# An antibody Fv against 4a-hydroxytetrahydrobiopterin dehydratase

The starting design is an antibody Fv that sits on a largely helical face of a Flavobacteriales 4a-hydroxytetrahydrobiopterin dehydratase. Nothing here has been made or assayed; structures and outcomes alike are computed.

Target: MSTSKGWSEEQGRLRKELNFKNFEMAVDYINKVAQLAEQHNHHPKIINTYNQVNLELWTHDENAITELDWKLAKAIDELDVNFE

Starting design: VH: EVQLQQSGAELVKPGASVKLSCKASGYTFTDHHMHWVKQRPGRGLEWIGRIRPSDGKTKYNLKFKSKATLTVDKPSSTAYMQLSSLTSEDSAVYYCARAYRYFVFSPAYWGQGTTLTVSS VL: QAVVTQESALTTSPGETVTLTCRSSTGAVTPNTIANWVQEKPRHLFTGLIGGDDIRFPGVPARFSGSLIGNKAALTITGAQTEDEAIYFCALAKRGHMVFGGGTKLTVL

Structure prediction before any mutation:
Amino acid sequence: MSTSKGWSEEQGRLRKELNFKNFEMAVDYINKVAQLAEQHNHHPKIINTYNQVNLELWTHDENAITELDWKLAKAIDELDVNFE
Amino acid sequence: EVQLQQSGAELVKPGASVKLSCKASGYTFTDHHMHWVKQRPGRGLEWIGRIRPSDGKTKYNLKFKSKATLTVDKPSSTAYMQLSSLTSEDSAVYYCARAYRYFVFSPAYWGQGTTLTVSS
Amino acid sequence: QAVVTQESALTTSPGETVTLTCRSSTGAVTPNTIANWVQEKPRHLFTGLIGGDDIRFPGVPARFSGSLIGNKAALTITGAQTEDEAIYFCALAKRGHMVFGGGTKLTVL
């Protein structure tokens, strides 16, 4: 079963944790996130362990959260409706 | 209340330099980017650049990179723009504008503008 | 360098919904672009309205909304009021640089 938490603001980063039913679904989600990142020219840190995916967004040049991070976060949240 | 008080009108000769100021109040000066914008009649608005007051990091429109220099003075909560080698093309109203929260590209609070006239 | 294009003038009436658009000369407003909207009233009174495409700044009336429509940025005023008569500039930011449009003169009759 896929689950997700909302975005948290921690130490100048936006963070989100997602748990998928299995590894294949986690990787499929990662690939969809990658497509959004390329479209936005803005790339998250992605950490995957089996069915868990952790995302971290920040703007490297600013070493902080910016509106670019929130724009990508919003687009990523629209993906959540496709888990089931 | 966020306020940006800009310096008064300037009348200067071609070839000179001028330093325009923007005094901020009502917020923590170092927490927000400051933008500078040029307005000439019939030419709309031109983005000059921005500065992050916490460390002085700047980003310039390439058109203005050799014309404008953005600085800050943290103790006085004041942003500055120096314009060099002035010509009649530099005659305009110049605005400072503070970004919204931690946004970079979103000038939300604007100063009243400073009119610069470059005349022989 | 990209040119940002807006309608030069639009006329509406109190209570009507009006949409101002903003596009880049080099093509669609893509996801890697941030749109902003600023209002200019007489005597150089500038007020930020919308940043980050659709984030309304504090104090801005709820009738103002930003969006991306058909590869353009849009500012919609739902239920225009006479005090909304002003010049509206969009600004498109990409790769750390920002370009303003020419502005739209909105008349409310």

HC and LC mark the binder's heavy and light chains, each numbered sequentially rather than by an antibody scheme. Residues without a chain label are the target's.

HC His33, HC Arg50 and HC Arg52 converge on Glu62, while HC Lys57 hydrogen-bonds to the backbone of Asp61. CDR-H3 lies along the stretch from Ile65 to Trp70 and hydrogen-bonds to Glu67. CDR-L1 covers Gln39, His40, Glu67 and Leu68, and in CDR-L2, HC's partner chain pairs LC Asp53 with Lys71 and LC Asp54 with Lys74.

Each candidate is built on the incumbent, the best design so far, and its mutations carry forward only if it takes that place.

## Candidate 1

In HC A108E + LC G52L + LC R95K, only LC Gly52 starts with any contact, grazing Glu67. Predicted affinity increases relative to the start, making this the incumbent.

LC Leu52 packs against Glu67 and Lys71, plausibly filling space beside their aliphatic stems, though the three mutations cannot be separated. HC Arg101 and HC Tyr102 pick up Glu9, while HC Tyr102 gives up packing on Thr66 and Trp70 and HC His33 loses its bond to Glu62.

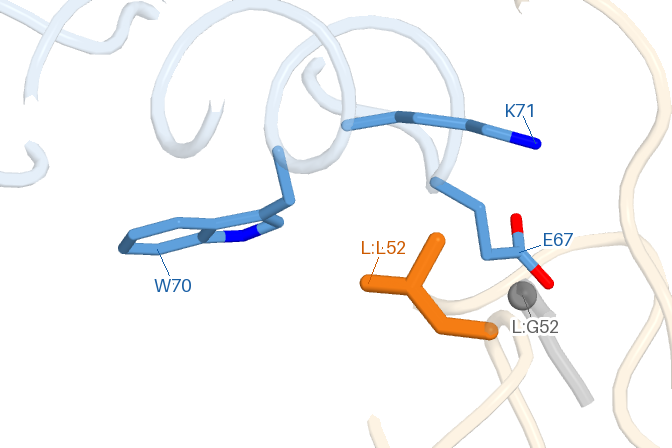
LC G52L beside Glu67, Trp70 and Lys71, with the old side chain gray, the new one orange and target residues blue. The close-ups each come from a single predicted structure, whose polar contacts are dashed; the discussion ignores those that don't recur across predictions.

## Candidate 2

HC V104D + LC T33P + LC D54E changes a valine resting on Thr66, a threonine whose backbone bonds to Lys71, and the partner of Lys74. The result is a large predicted affinity loss.

Both LC contacts survive, but HC Asp104 puts a carboxylate near Glu62, and Glu67 loses HC Phe105 packing and an HC Ser106 hydrogen bond. Charge repulsion is a likely contributor.

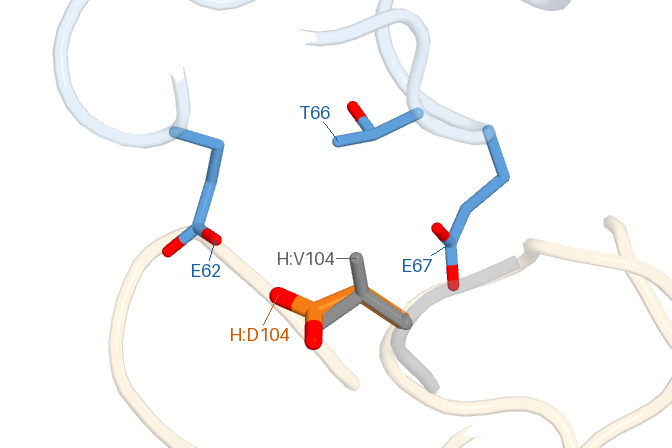
HC V104D with Glu62, Thr66 and Glu67.

## Candidate 3

HC F105L + LC I34Y + LC D54F replaces a ring on Glu67, an isoleucine against Glu67, Leu68 and Lys71, and the aspartate paired with Lys74. Binding afterward is predicted to be far weaker.

No reliable pose emerges, so contacts cannot explain this. Crowding by the tyrosine and loss of the charge pair are both possible.

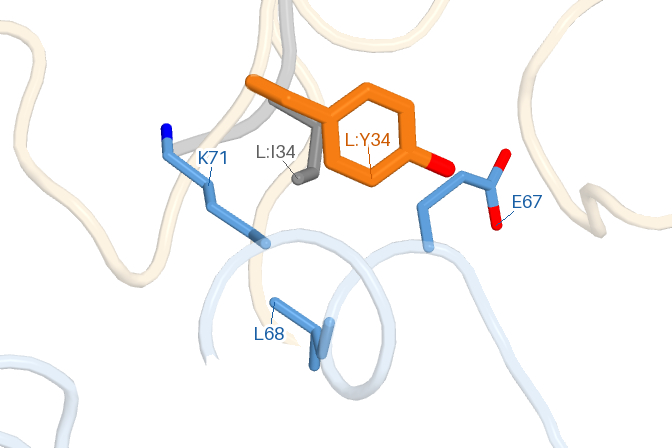
LC I34Y laid onto the incumbent's pose, with Glu67, Leu68 and Lys71.

## Candidate 4

HC R52N + HC V104P + HC S106F alters a salt-bridge partner of Glu62 and two residues hydrogen-bonded to Glu67. Predicted affinity drops sharply relative to the incumbent.

The Fv cannot be placed with confidence. Proline lacks an amide hydrogen, phenylalanine a hydroxyl and asparagine a charge, so both glutamates may lose partners.

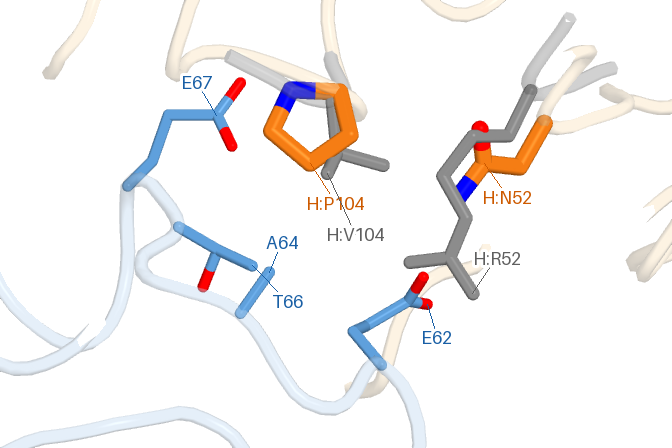
HC V104P and HC R52N with Glu62, Ala64, Thr66 and Glu67.

## Candidate 5

HC K57N + HC Y102R + LC D54W changes the lysine at the Asp61 backbone, the tyrosine spanning Glu9, Ile65 and Trp70, and the partner of Lys74. A large loss of affinity is predicted.

The binding geometry is too uncertain to show which mutation matters.

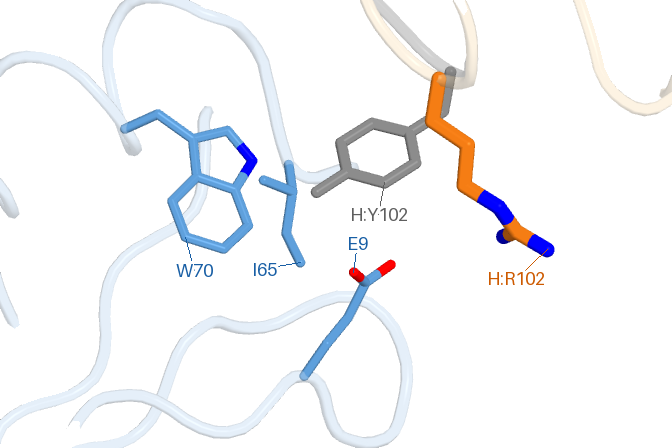
HC Y102R with Glu9, Ile65 and Trp70.

## Candidate 6

HC F103W + HC S106I + LC N32D replaces a ring on Glu67 and Trp70, a serine bonded to Glu67, and an asparagine against His40. Modelled binding is much weaker.

LC Asp32 keeps His40, but HC Trp103 misses Trp70, HC Ile106 merely packs against Glu67, and the Glu9 contacts disappear. Covering a carboxylate while removing its hydrogen bonds is probably costly.

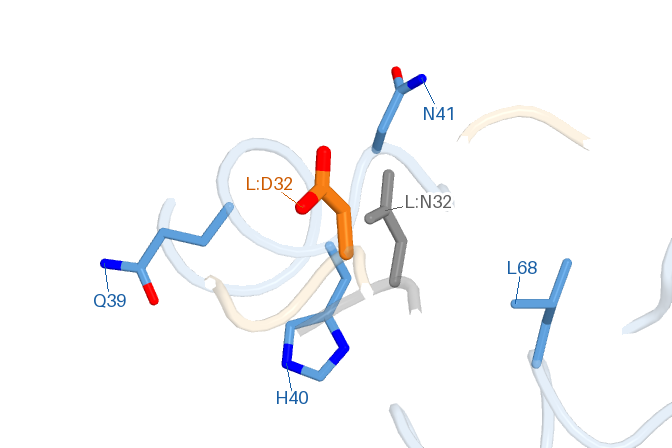
LC N32D with Gln39, His40, Asn41 and Leu68.

## Candidate 7

HC R52F + HC Y102S + HC V104T changes an arginine on Glu62, the tyrosine reaching Glu9, Ile65 and Trp70, and the valine on Thr66. Computed affinity falls far below the incumbent's.

HC Thr104 adds a hydrogen bond to Glu67, but HC Ser106 loses one. HC Phe52 and HC Ser102 make no lasting contact, and HC Arg101 leaves Glu9. The damage likely comes from loosening several anchors together.

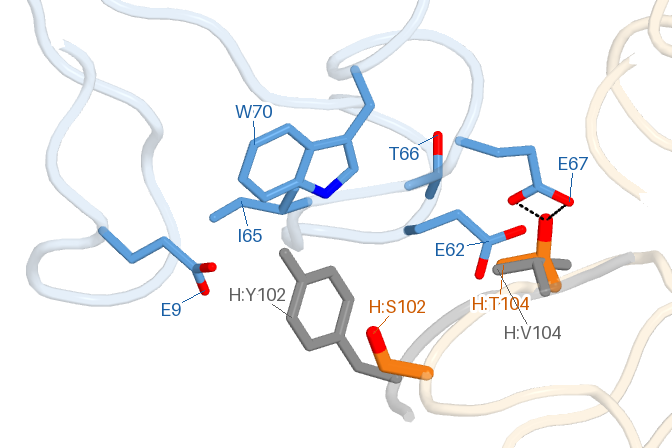
HC V104T and HC Y102S with Glu9, Glu62, Ile65, Thr66, Glu67 and Trp70.

## Candidate 8

HC H33D + LC L52G + LC H97L changes a histidine brushing Glu62, the leucine on Glu67 and Lys71, and a histidine without steady contact. This gives a predicted affinity loss.

The leucine's packing goes, HC Tyr102 releases Ile65 and Trp70, and LC Pro31 leaves Gln39. That fits a useful role for LC Leu52, although a new acid near Glu62 could also hurt.

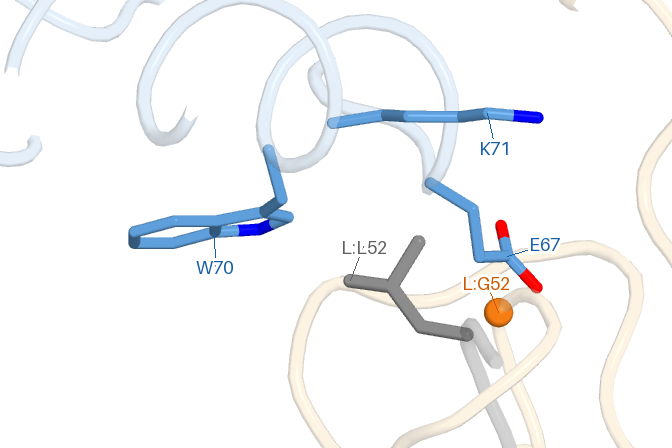
LC L52G with Glu67, Trp70 and Lys71.

## Candidate 9

HC V104N + LC N32F + LC D54Y alters residues touching Thr66, His40 and Lys74, respectively. Binding is expected to be weaker.

HC Asn104 bonds to Glu62 and LC Phe32 adds Asn41, but LC Tyr54 only leans on Lys74. As with aspartate at HC 104, Thr66 packing goes and HC Phe105 and HC Ser106 loosen on Glu67. These losses apparently outweigh the additions.

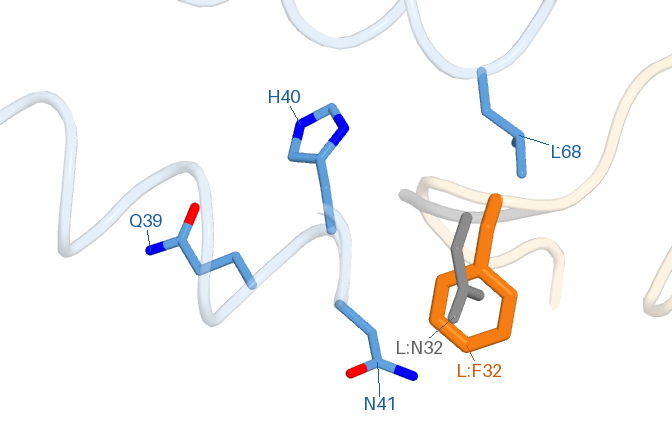
LC N32F with Gln39, His40, Asn41 and Leu68.

## Candidate 10

HC H33N + LC V29I changes the histidine skimming Glu62 and a valine with no persistent contact. Predicted affinity rises above the incumbent's, and this candidate takes over.

Neither new side chain holds the target, so the contacts give no direct explanation. HC Lys57 now packs against Glu62 and LC Asn32 bonds to the His40 backbone, perhaps through small loop adjustments.

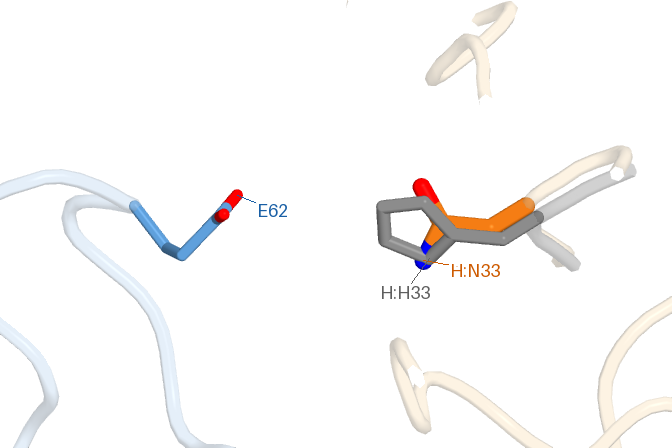
HC H33N with Glu62.

## Candidate 11

HC K59R + LC T33I + LC I55M replaces a lysine just reaching Asp61 and Glu62, the threonine backbone-bonded to Lys71, and an isoleucine without steady contact. The prediction is an affinity gain, giving a new incumbent.

HC Arg59 forms a salt bridge with Glu62, and LC Ile33 keeps the backbone bond, though both contacts gained in candidate 10 lapse. Arginine's longer reach is the likeliest reason, but it is not tested alone.

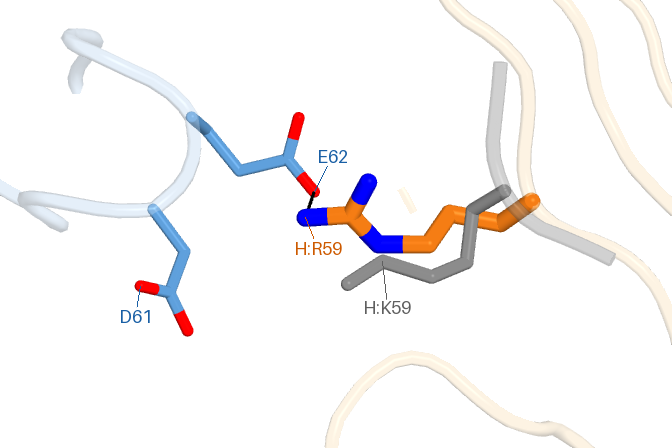
HC K59R with Asp61 and Glu62.

## Candidate 12

HC F103L + HC F105L + LC D53T changes two rings on Glu67, the first also on Trp70, and the aspartate paired with Lys71. Predicted binding is weaker.

HC Leu103 trades Trp70 for Thr66, and HC Leu105 keeps only its backbone bond. Lys71 loses its salt bridge and LC Leu52 packing, which a new bridge from HC Arg59 to Asp61 seems unable to offset.

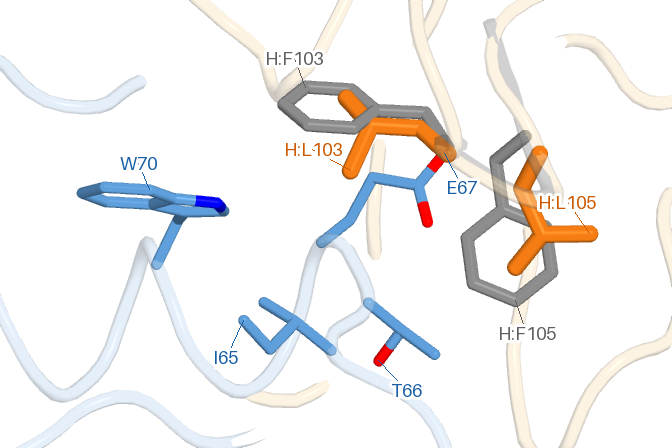
HC F103L and HC F105L with Ile65, Thr66, Glu67 and Trp70.

## Candidate 13

HC R59K + LC D54G alters salt-bridge partners of Glu62 and Lys74. Modelled affinity decreases steeply relative to the incumbent.

HC Lys59 pairs with Asp61 instead, LC Gly54 holds nothing, and both CDR-L1 backbone bonds to Lys71 vanish. Since earlier incumbents carry HC Lys59, losing the aspartate is the stronger suspect.

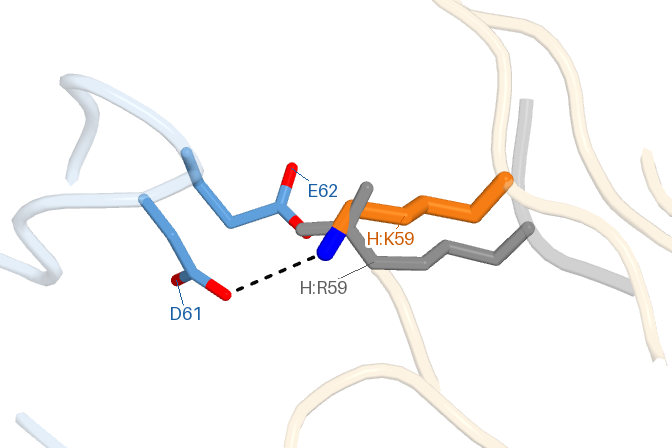
HC R59K with Asp61 and Glu62.

## Candidate 14

HC R52Y + HC Y102L + HC S106T changes an arginine on Glu62, the tyrosine across Glu9, Ile65 and Trp70, and the serine on Glu67. The predicted affinity loss is large.

HC Thr106 preserves its hydrogen bonds, which points toward the other two mutations. HC Tyr52 disengages and HC Leu102 only grazes Ile65. HC Arg101 also leaves Glu9, and LC Leu52 leaves Lys71.

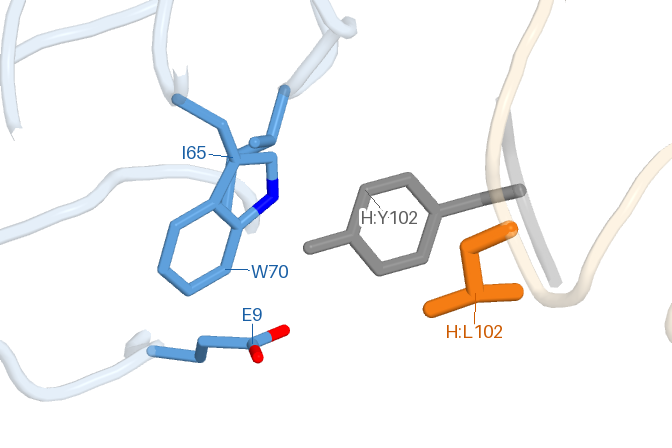
HC Y102L with Glu9, Ile65 and Trp70.

## Candidate 15

HC K57N + HC R59N replaces basic residues bound to the Asp61 backbone and to Glu62. Binding is computed to be weaker.

HC Asn57 scarcely reaches Glu62 and HC Asn59 has no stable contact. With other contacts unchanged, this suggests the acidic patch prefers long, positive side chains.

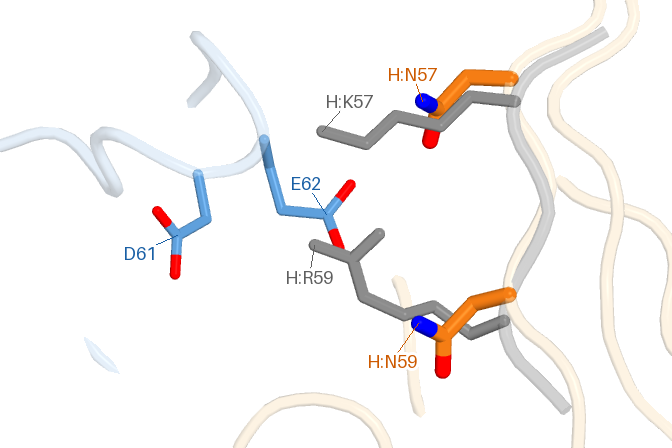
HC K57N and HC R59N with Asp61 and Glu62.

## Candidate 16

HC R59H + HC Y102E + LC D53N changes charged partners of Glu62 and Lys71, along with the tyrosine on Glu9, Ile65 and Trp70. Predicted affinity ends up far below the incumbent's.

HC His59 and HC Glu102 hydrogen-bond to Glu62 and Trp70, respectively, but both charge pairs go, as do the Glu9 contacts and some CDR-H3 ring packing. Hydrogen bonds seem poor compensation, and Glu9 may repel the new glutamate.

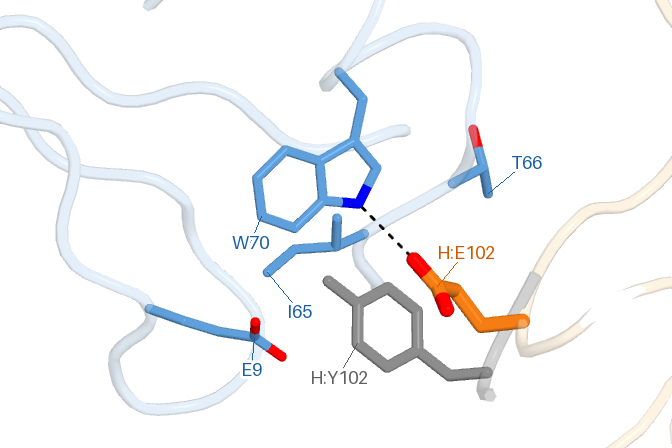
HC Y102E with Glu9, Ile65, Thr66 and Trp70.

## Candidate 17

HC K57N + HC F105R + LC P31L replaces the lysine at Asp61, a ring on Glu67, and a proline touching Gln39, His40 and Lys71. A large affinity loss is predicted.

HC Asn57 gives up the Asp61 bond, yet HC Arg105 gains a salt bridge to Glu67 and packing on Leu68, and LC Leu31 keeps the proline's contacts. The contacts do not explain so large a drop; lost loop rigidity is one possibility.

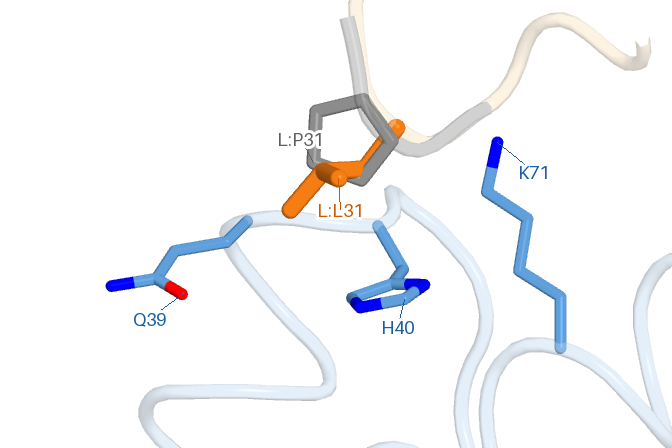
LC P31L with Gln39, His40 and Lys71.

## What this target wants

The best design is candidate 11, carrying HC H33N + K59R + A108E and LC V29I + T33I + G52L + I55M + R95K. It is predicted to bind far better than the start, with moderate confidence in the modelled interface.

Final design: VH: EVQLQQSGAELVKPGASVKLSCKASGYTFTDHNMHWVKQRPGRGLEWIGRIRPSDGKTRYNLKFKSKATLTVDKPSSTAYMQLSSLTSEDSAVYYCARAYRYFVFSPEYWGQGTTLTVSS VL: QAVVTQESALTTSPGETVTLTCRSSTGAITPNIIANWVQEKPRHLFTGLIGLDDMRFPGVPARFSGSLIGNKAALTITGAQTEDEAIYFCALAKKGHMVFGGGTKLTVL

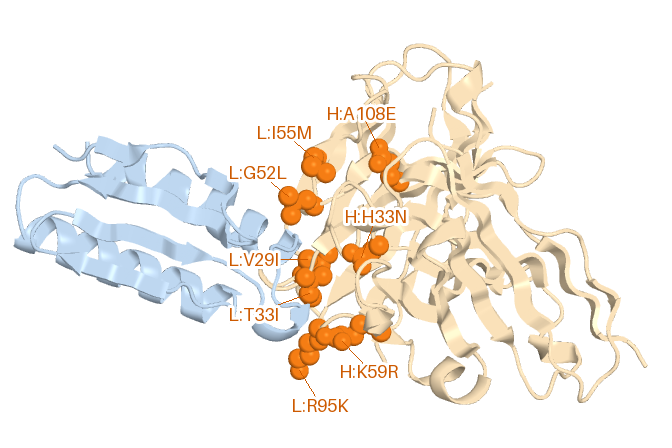
The final complex, with the target pale blue, the binder pale orange and side chains that differ from the start as orange spheres.

Because the mutations come in groups, individual preferences are inferences. The predictions favor matching charge on both sides of the site: arginines at HC 50, 52 and 59 around Glu62, lysine at HC 57 beside Asp61, and aspartates at LC 53 and 54 facing Lys71 and Lys74.

Between these patches, they favor HC Tyr102 spanning Glu9, Ile65 and Trp70, with HC Arg101 also on Glu9. Glu67 appears best served by phenylalanines at HC 103 and 105, backbone hydrogen bonds from HC 104 to 106, and a small hydroxyl side chain at HC 106. Aliphatic packing comes from HC Val104, LC Ile34 and LC Leu52, with LC Pro31 against Gln39 and His40.

The predictions argue against acids near Glu62 or Glu9, polar residues or proline at HC 104, stripping CDR-H3 of its rings, and trading salt bridges for aromatic bulk.